# Mutating a minibinder against a Corynebacterium DUF4232 domain-containing protein

Target sequence: MPTAPPEVLQNDLPSESPAPEMAPETTGNREEDLASGTDKGACITENLEVVLANEQGAAGSRIFEVEFTNTGRKCEMIGFPGVSIIGDGVGRQIGAPANREPAGTDYVALNKGDSATATVTVSQAGAYDEAICSPTEADGLRVFPPANTNSVYVPIPGLTGCDNPDVSILSVGPVR

Starting binder: NLEEIKEEIEKLFKEIDYYLEKGETKEAKKLLKKAYKLIFKASIMGYKKEANKLWDEAFKYFEKYERKKKEQ

Folding the sequences together gives this model.
Amino acid sequence: MPTAPPEVLQNDLPSESPAPEMAPETTGNREEDLASGTDKGACITENLEVVLANEQGAAGSRIFEVEFTNTGRKCEMIGFPGVSIIGDGVGRQIGAPANREPAGTDYVALNKGDSATATVTVSQAGAYDEAICSPTEADGLRVFPPANTNSVYVPIPGLTGCDNPDVSILSVGPVR
Amino acid sequence: NLEEIKEEIEKLFKEIDYYLEKGETKEAKKLLKKAYKLIFKASIMGYKKEANKLWDEAFKYFEKYERKKKEQ
């Protein structure tokens, strides 16, 4: 249950005749809309549902598509999620966080119900010297949506990580 | 139901914090594992938004656990 409603600043929509203008508007609230003329704001973790939408194998890798669905008002995101493999039944980080794939980023605008995806690639631990990798069963991913400091847990059965932060097996692409 | 699971998890968080402050990190870790299982249960029952908030809180308790363990 929500503890408090989201607070839209006291910009309740009084009726108002439009003045000459350049952009779409809400009638009656033009002066307040101009004062708050920010974009729709960044997508925040609280208003995103984050799930594993797809998985496929490739030679030497497992490739996951992580899907971010907006459950709140229109928002925008750009860039890379933070991603780590976690385990031990307590969210312990296994290995290094994901490296960002060398890829360009684009804004993704999400209306309520819209989704963006990011690709997460996990190299097979068996491709590494076992003494270096220290292969370790994992529980899934800890995912920070782009530019967010709160995270969510995405379970992935059968995931293996390298419990050595000097071995990088995890990469993440930008949201698209 | 969600409220009963949420109350149990919040009780676990209080107990985890108590053991962490006493330096009893093995007990705190056992309780943290139990909290994770209950949070996962809430998630599969369809309460994903609340479970996400509880997981984020649990991650912070795990980070406290790691700090306390290093002080030993």
């Amino acid at each position: 249950m929500p503890t408090a409603p989201p607070e839209v600043l006291q910009n309740d929509l009084p009726s108002e005749s439009p003045a000459p203008e350049m952009a779409p508007e809400t009638t009656g609230n033009r002066e307040e809309d101009l004062a708050s003329g920010t974009d729709k704001g960044a997508c925040i973790t609280e208003n995103l549902e984050v799930v594993l939408a797809n998985e496929q194998g490739a030679a030497g890798s497992r490739i996951f598509e992580v899907e971010f669905t907006n459950t709140g008002r229109k928002c925008e995101m750009i860039g890379f999620p933070g991603v780590s493999i976690i385990g031990d039944g307590v969210g312990r980080q296994i290995g290094a966080p994901a490296n960002r794939e060398p890829a360009g980023t684009d804004y993704v605008a999400l209306n309520k119900g819209d989704s963006a995806t990011a690709t997460v690639t996990v190299s097979q631990a068996g491709a590494y010297d076992e003494a270096i990798c220290s292969p370790t069963e994992a529980d899934g991913l800890r995912v920070f949506p782009p530019a967010n400091t709160n995270s969510v847990y995405v379970p992935i059965p059968g995931l293996t990580g390298c419990d050595n932060p000097d071995v990088s097996i995890l990469s993440v692409g930008p949201v698209r | 139901n969600l409220e009963e699971i949420k109350e149990e998890i919040e009780k676990l968080f209080k107990e985890i914090d108590y053991y962490l402050e006493k330096g009893e990190t093995k007990e705190a870790k056992k309780l943290l594992k139990k909290a994770y299982k209950l949070i996962f249960k809430a998630s599969i029952m369809g309460y994903k938004k609340e479970a996400n908030k509880l997981w984020d809180e649990a991650f912070k308790y795990f980070e406290k656990y790691e700090r306390k363990k290093k002080e030993q």

All structures and outcomes here are computed by a structural model and remain unverified by experiment.

## Trial 1: F40P+K60E

The modelled interface is essentially unchanged, and the starting design remains the parent. Binder F40, in helix 2, only grazes target Y153 and P155, while K60, in helix 3, grazes target N150. Neither replacement keeps a steady contact, but there is little to lose.

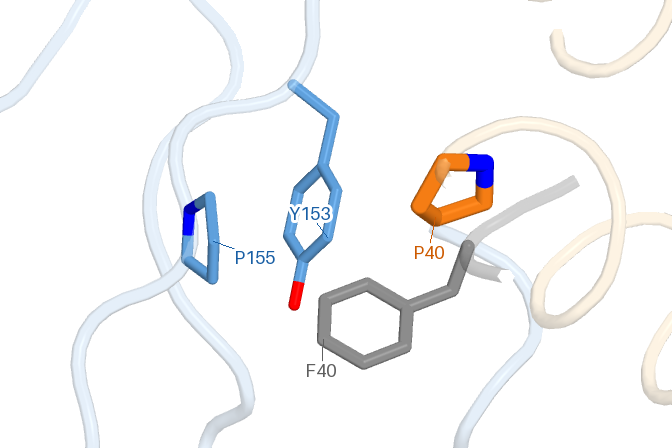
F40P near target Y153 and P155, with the old side chain gray, the new one orange and target residues blue. Only one of the repeated predictions is pictured each time, with dashes for its possible hydrogen bonds; a bond that most other predictions lack is treated as absent in the text.

## Trial 2: F40E

The modelled interface improves greatly, and this variant becomes the parent. Glutamate gives up the phenylalanine's faint contact with target Y153 and P155, and binder Y36 loses its hydrogen bond to the backbone of target V90. These losses do not explain the gain.

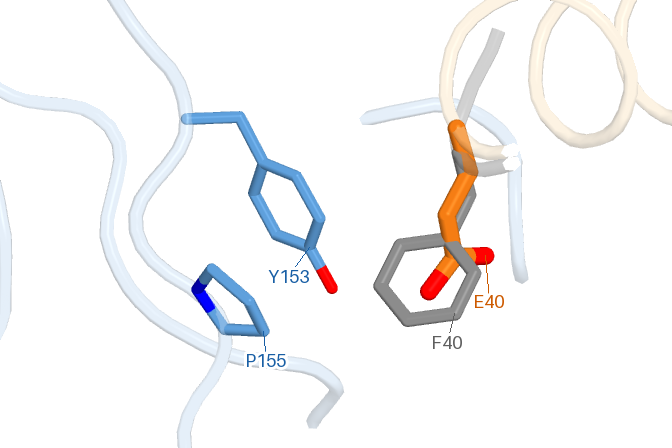
F40E near target Y153 and P155.

## Trial 3: K33D+F62K

This pair is expected to hurt badly and is dropped. In the parent, binder K33 in helix 2 and F62 in helix 3 both rest against target V90, with F62 also reaching R92. The variant has no reliably predicted placement. Aspartate lacks lysine's long carbon chain, and K62 could bring positive charge near target R92, so either mutation might be responsible.

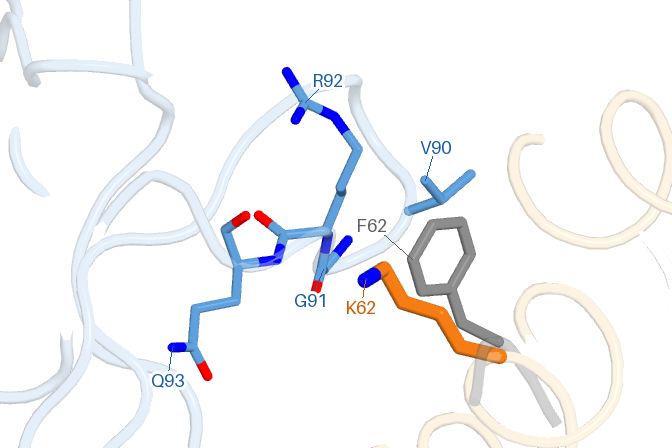
F62K, laid onto the parent's pose, with target V90, G91, R92 and Q93.

## Trial 4: K48I

The modelled interface deteriorates sharply, so the parent stays. Binder K48, in helix 3, lightly contacts target E49. Isoleucine sits more closely against that residue, but the binder shifts position. A branched hydrocarbon is plausibly a poorer neighbor for an acidic side chain than a flexible, positive lysine.

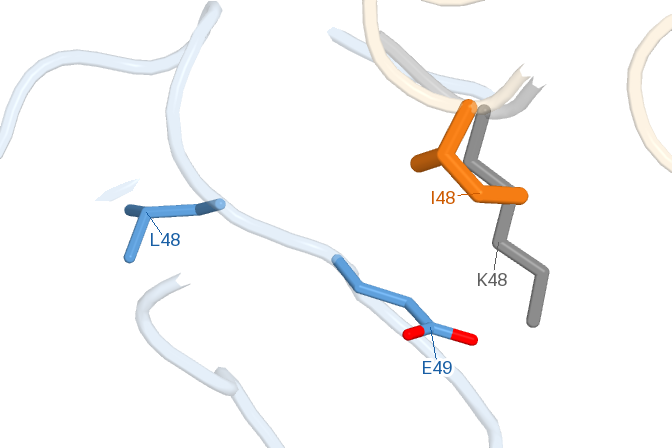
K48I beside target L48 and E49, with the old binder laid onto the new pose.

## Trial 5: Y36F+W55Y

Together these mutations are expected to help, and both carry forward. In binder helix 2, F36 keeps the tyrosine's packing against target G89, V90 and G91, though not Y153. In helix 3, the smaller Y55 lies against target Y153 just as tryptophan does. The hydroxyl at position 36 seems dispensable against this glycine and valine loop, but neither mutation can be credited alone.

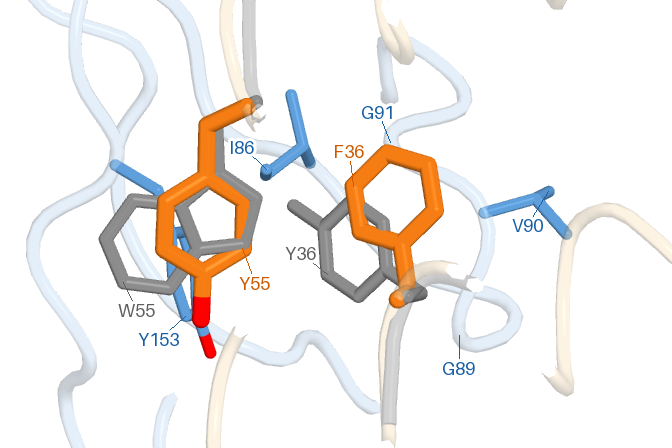
Y36F and W55Y with target I86, G89, V90, G91 and Y153.

## Trial 6: K60R+E66L

A large deterioration of the modelled interface rules this pair out. Both sites are in binder helix 3. R60 brushes target T149 as well as the N150 that lysine brushes, while L66 loses glutamate's light contact with target R92. Removing an acid near that arginine may matter, but such small contact changes hardly account for the result.

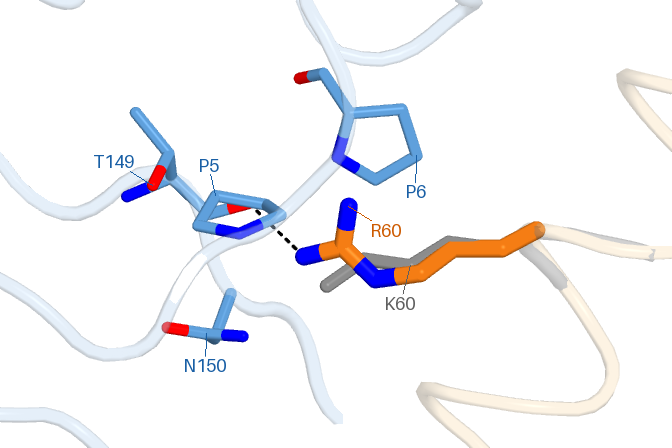
K60R near target P5, P6, T149 and N150, with the old binder laid onto the new pose.

## Trial 7: K49R+D56H

These helix 3 mutations are expected to hurt considerably, and neither is kept. Binder R49 turns weak contacts into hydrogen bonds with target N47 and the E46 backbone, and binder K48 settles against target E49. H56 retains aspartate's packing and hydrogen bond with target N150 but loses the bond to the S151 backbone. A compact carboxylate may suit this loop better than a ring, although the pair leaves the cause open.

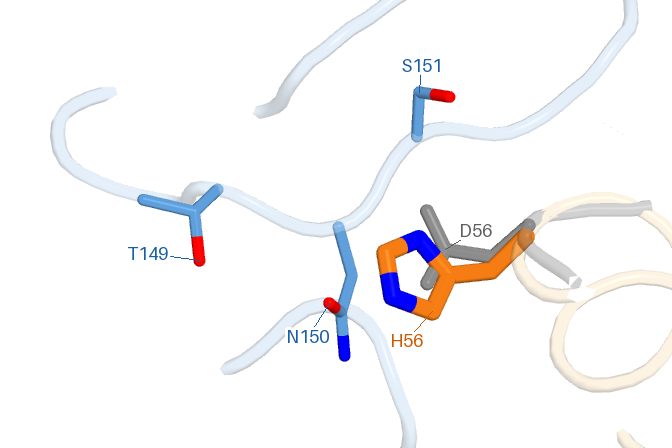
D56H with target T149, N150 and S151, the old binder being laid onto the new pose.

## Trial 8: N52D+E57K

The modelled interface improves, making this the new parent. In binder helix 3, N52's packing against target V152 gives way to light contacts between D52 and target S151, V152 and Y153. Position 57 has no steady contact before or after.

Elsewhere, binder K48 gains a hydrogen bond to the target V50 backbone and K60 gains one to target N150. Binder D56 loses its bond to N150, and K29 its packing against target V90. The benefit may come from this rearrangement and cannot be assigned to either mutation.

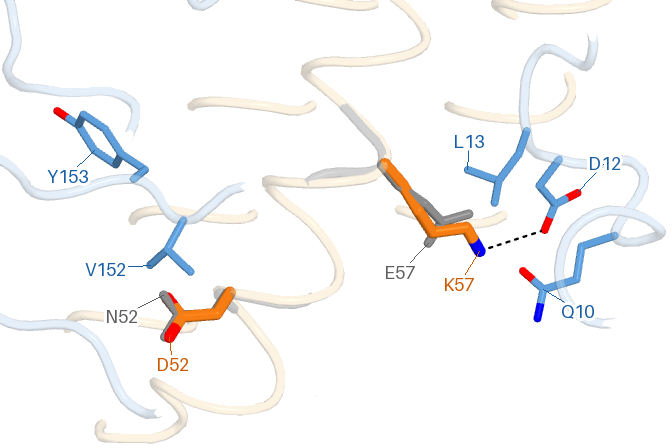
N52D and E57K with target Q10, D12, L13, V152 and Y153, the old binder being laid onto the new pose.

## Trial 9: K49H

No real change is expected, and the parent is retained. Binder K49 hydrogen-bonds to the backbone of target E46, whereas histidine only skims that residue. The binder shifts, and its K29 regains contact with target V90. The bond to E46 appears to be expendable.

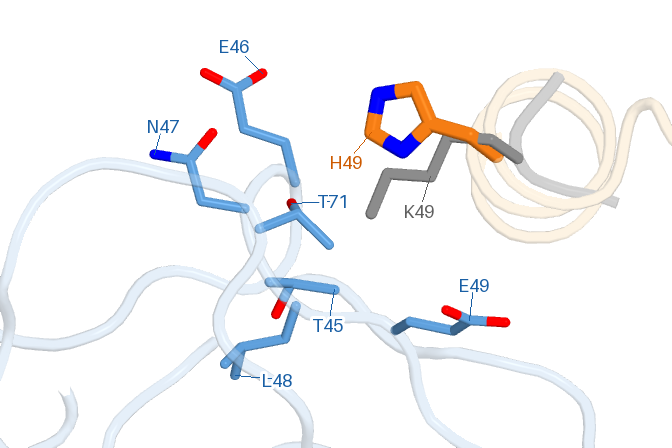
K49H with target T45, E46, N47, L48, E49 and T71.

## Trial 10: F62L+R67Q

With this pair the modelled interface deteriorates, so it is set aside. Binder L62 still covers target V90 and G91 but lacks phenylalanine's packing against R92. Position 67, late in helix 3, has no steady contact in either form. The hydrogen bond to target N150 passes from binder K60 back to D56. Weaker contact with R92 could contribute, but neither mutation is isolated.

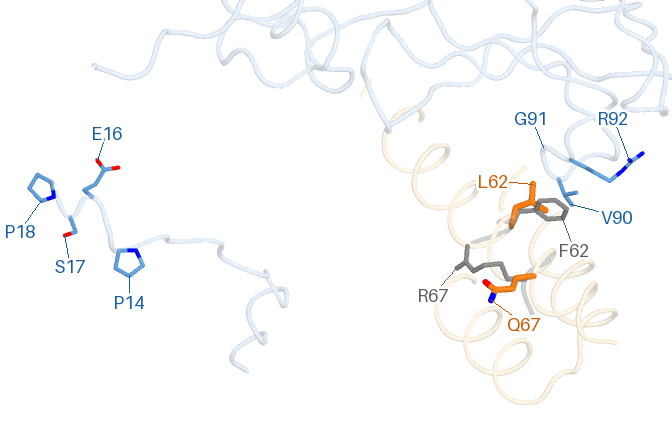
F62L and R67Q with target P14, E16, S17, P18, V90, G91 and R92.

## Trial 11: K48A+R67Y

The combination is expected to hurt and is not carried forward. Alanine cannot make binder K48's hydrogen bond to the target V50 backbone, and Y67, like arginine, makes no lasting contact. The binder moves, as it does with K48I. Both results suggest that the lysine helps hold it against this target strand, though R67Y may share the blame here.

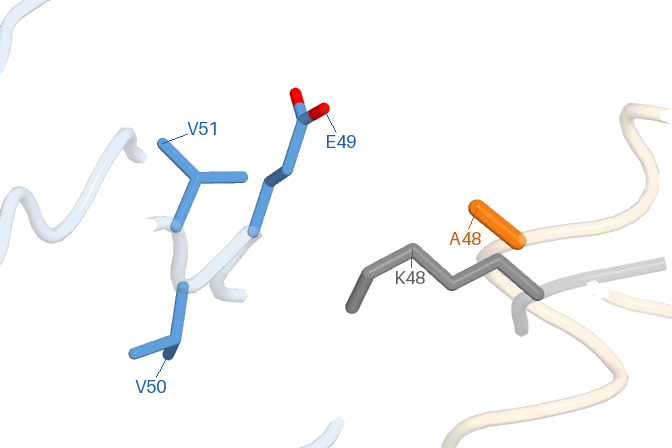
K48A with target E49, V50 and V51.

## Trial 12: I39A+E40M

The modelled interface holds level, and the parent stands. Neither position in binder helix 2 makes steady target contact before or after. Since methionine can replace E40 in this pair, the earlier gain from F40E may owe more to removing phenylalanine than to adding charge. If so, the proline or K60E offsets that benefit in trial 1.

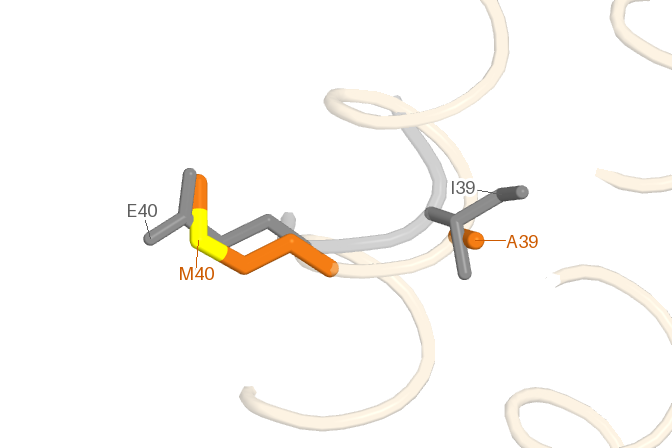
E40M and I39A, with no target residue close enough to be drawn.

## Trial 13: I39A+F62A

Here the modelled interface improves, and the variant takes over as parent. Binder position 39 remains out of contact. A62 only grazes target V90 and G91, giving up the ring's packing against them and R92. Its neighbors fill in: binder K29 and L32 now lie against V90, and E66 against R92.

Alanine may leave room for those contacts, which the bulkier leucine does not gain. I39A is neutral alongside E40M, which hints at F62A as the cause without isolating it.

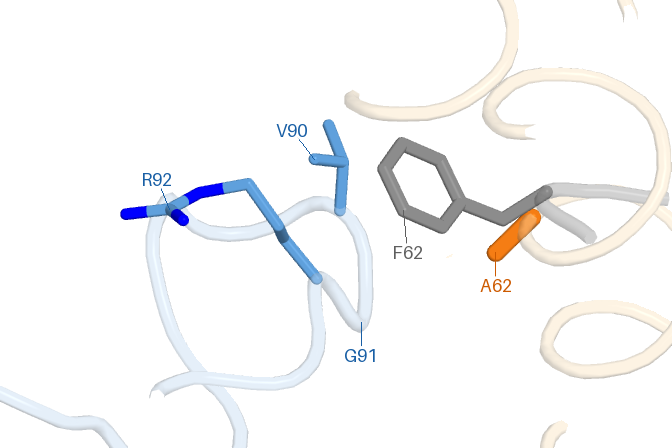
F62A with target V90, G91 and R92.

## Trial 14: K64V

This mutation is expected to make little difference and is not adopted. In binder helix 3, valine keeps lysine's packing against target P14 and adds E16, while binder K29 loses contact with target V90. A nonpolar surface seems sufficient beside the proline.

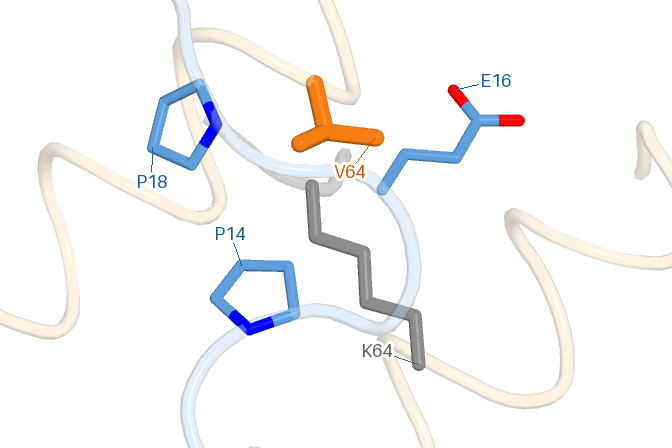
K64V with target P14, E16 and P18.

## Trial 15: Y55M+F59W

The modelled interface deteriorates markedly, and the pair is discarded. Binder M55 still lies against target Y153. W59, also in helix 3, keeps phenylalanine's contacts with target I86, G91, R142 and Y153, adding V152 and a hydrogen bond to the G91 backbone. Binder D52 gains packing against V152, F36 loses target G89, and the bond to target N150 moves from binder K60 to D56.

The larger ring may crowd this site, or methionine may be a poorer partner for Y153. Either way, added contacts do not ensure a better prediction.

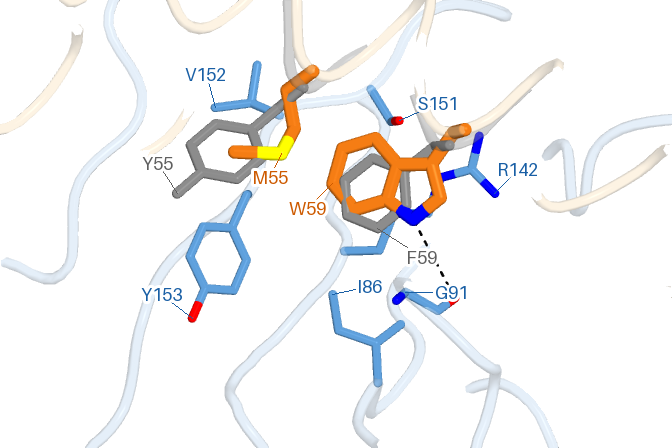
F59W and Y55M with target I86, G91, R142, S151, V152 and Y153.

## The resulting design

The best design comes from trial 13 and carries Y36F+I39A+F40E+N52D+W55Y+E57K+F62A. Its interface is confidently modelled and greatly improved over the start.

Final binder: NLEEIKEEIEKLFKEIDYYLEKGETKEAKKLLKKAFKLAEKASIMGYKKEADKLYDKAFKYAEKYERKKKEQ

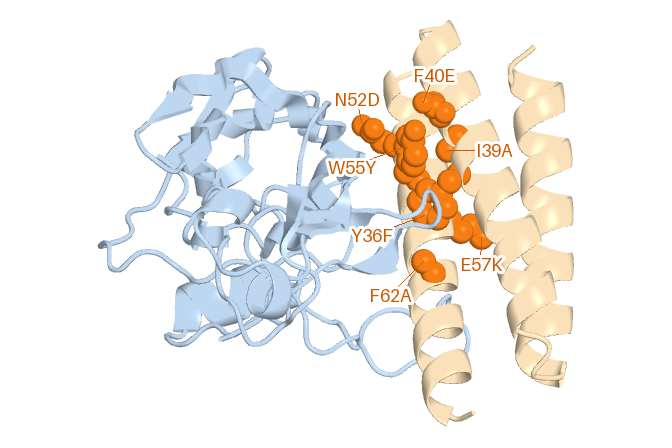
The final complex, with the target pale blue, the binder pale orange and side chains that differ from the start as orange spheres.

## What the target wants

The predictions favor nonpolar cover around target V90, supplied by binder L32, F36 and probably the carbon chains of K29 and K33. Beside it, aromatic Y55 meets target Y153, and F59 spans target I86, G91, R142 and Y153. Binder Y61 and K64 rest on target P14.

Polar side chains surround this patch. Binder K48 bonds to the target V50 backbone, D56 to target S151 and K60 to target N150. The acidic E63 forms a salt bridge with target R142, and E66 lies against target R92.

The predictions argue against phenylalanine at binder position 40 and nonpolar replacements for K48. Evidence from paired mutations is less certain, but it favors a small residue at 62 and cautions against K33D+F62K, K60R+E66L, K49R+D56H, F62L+R67Q and Y55M+F59W.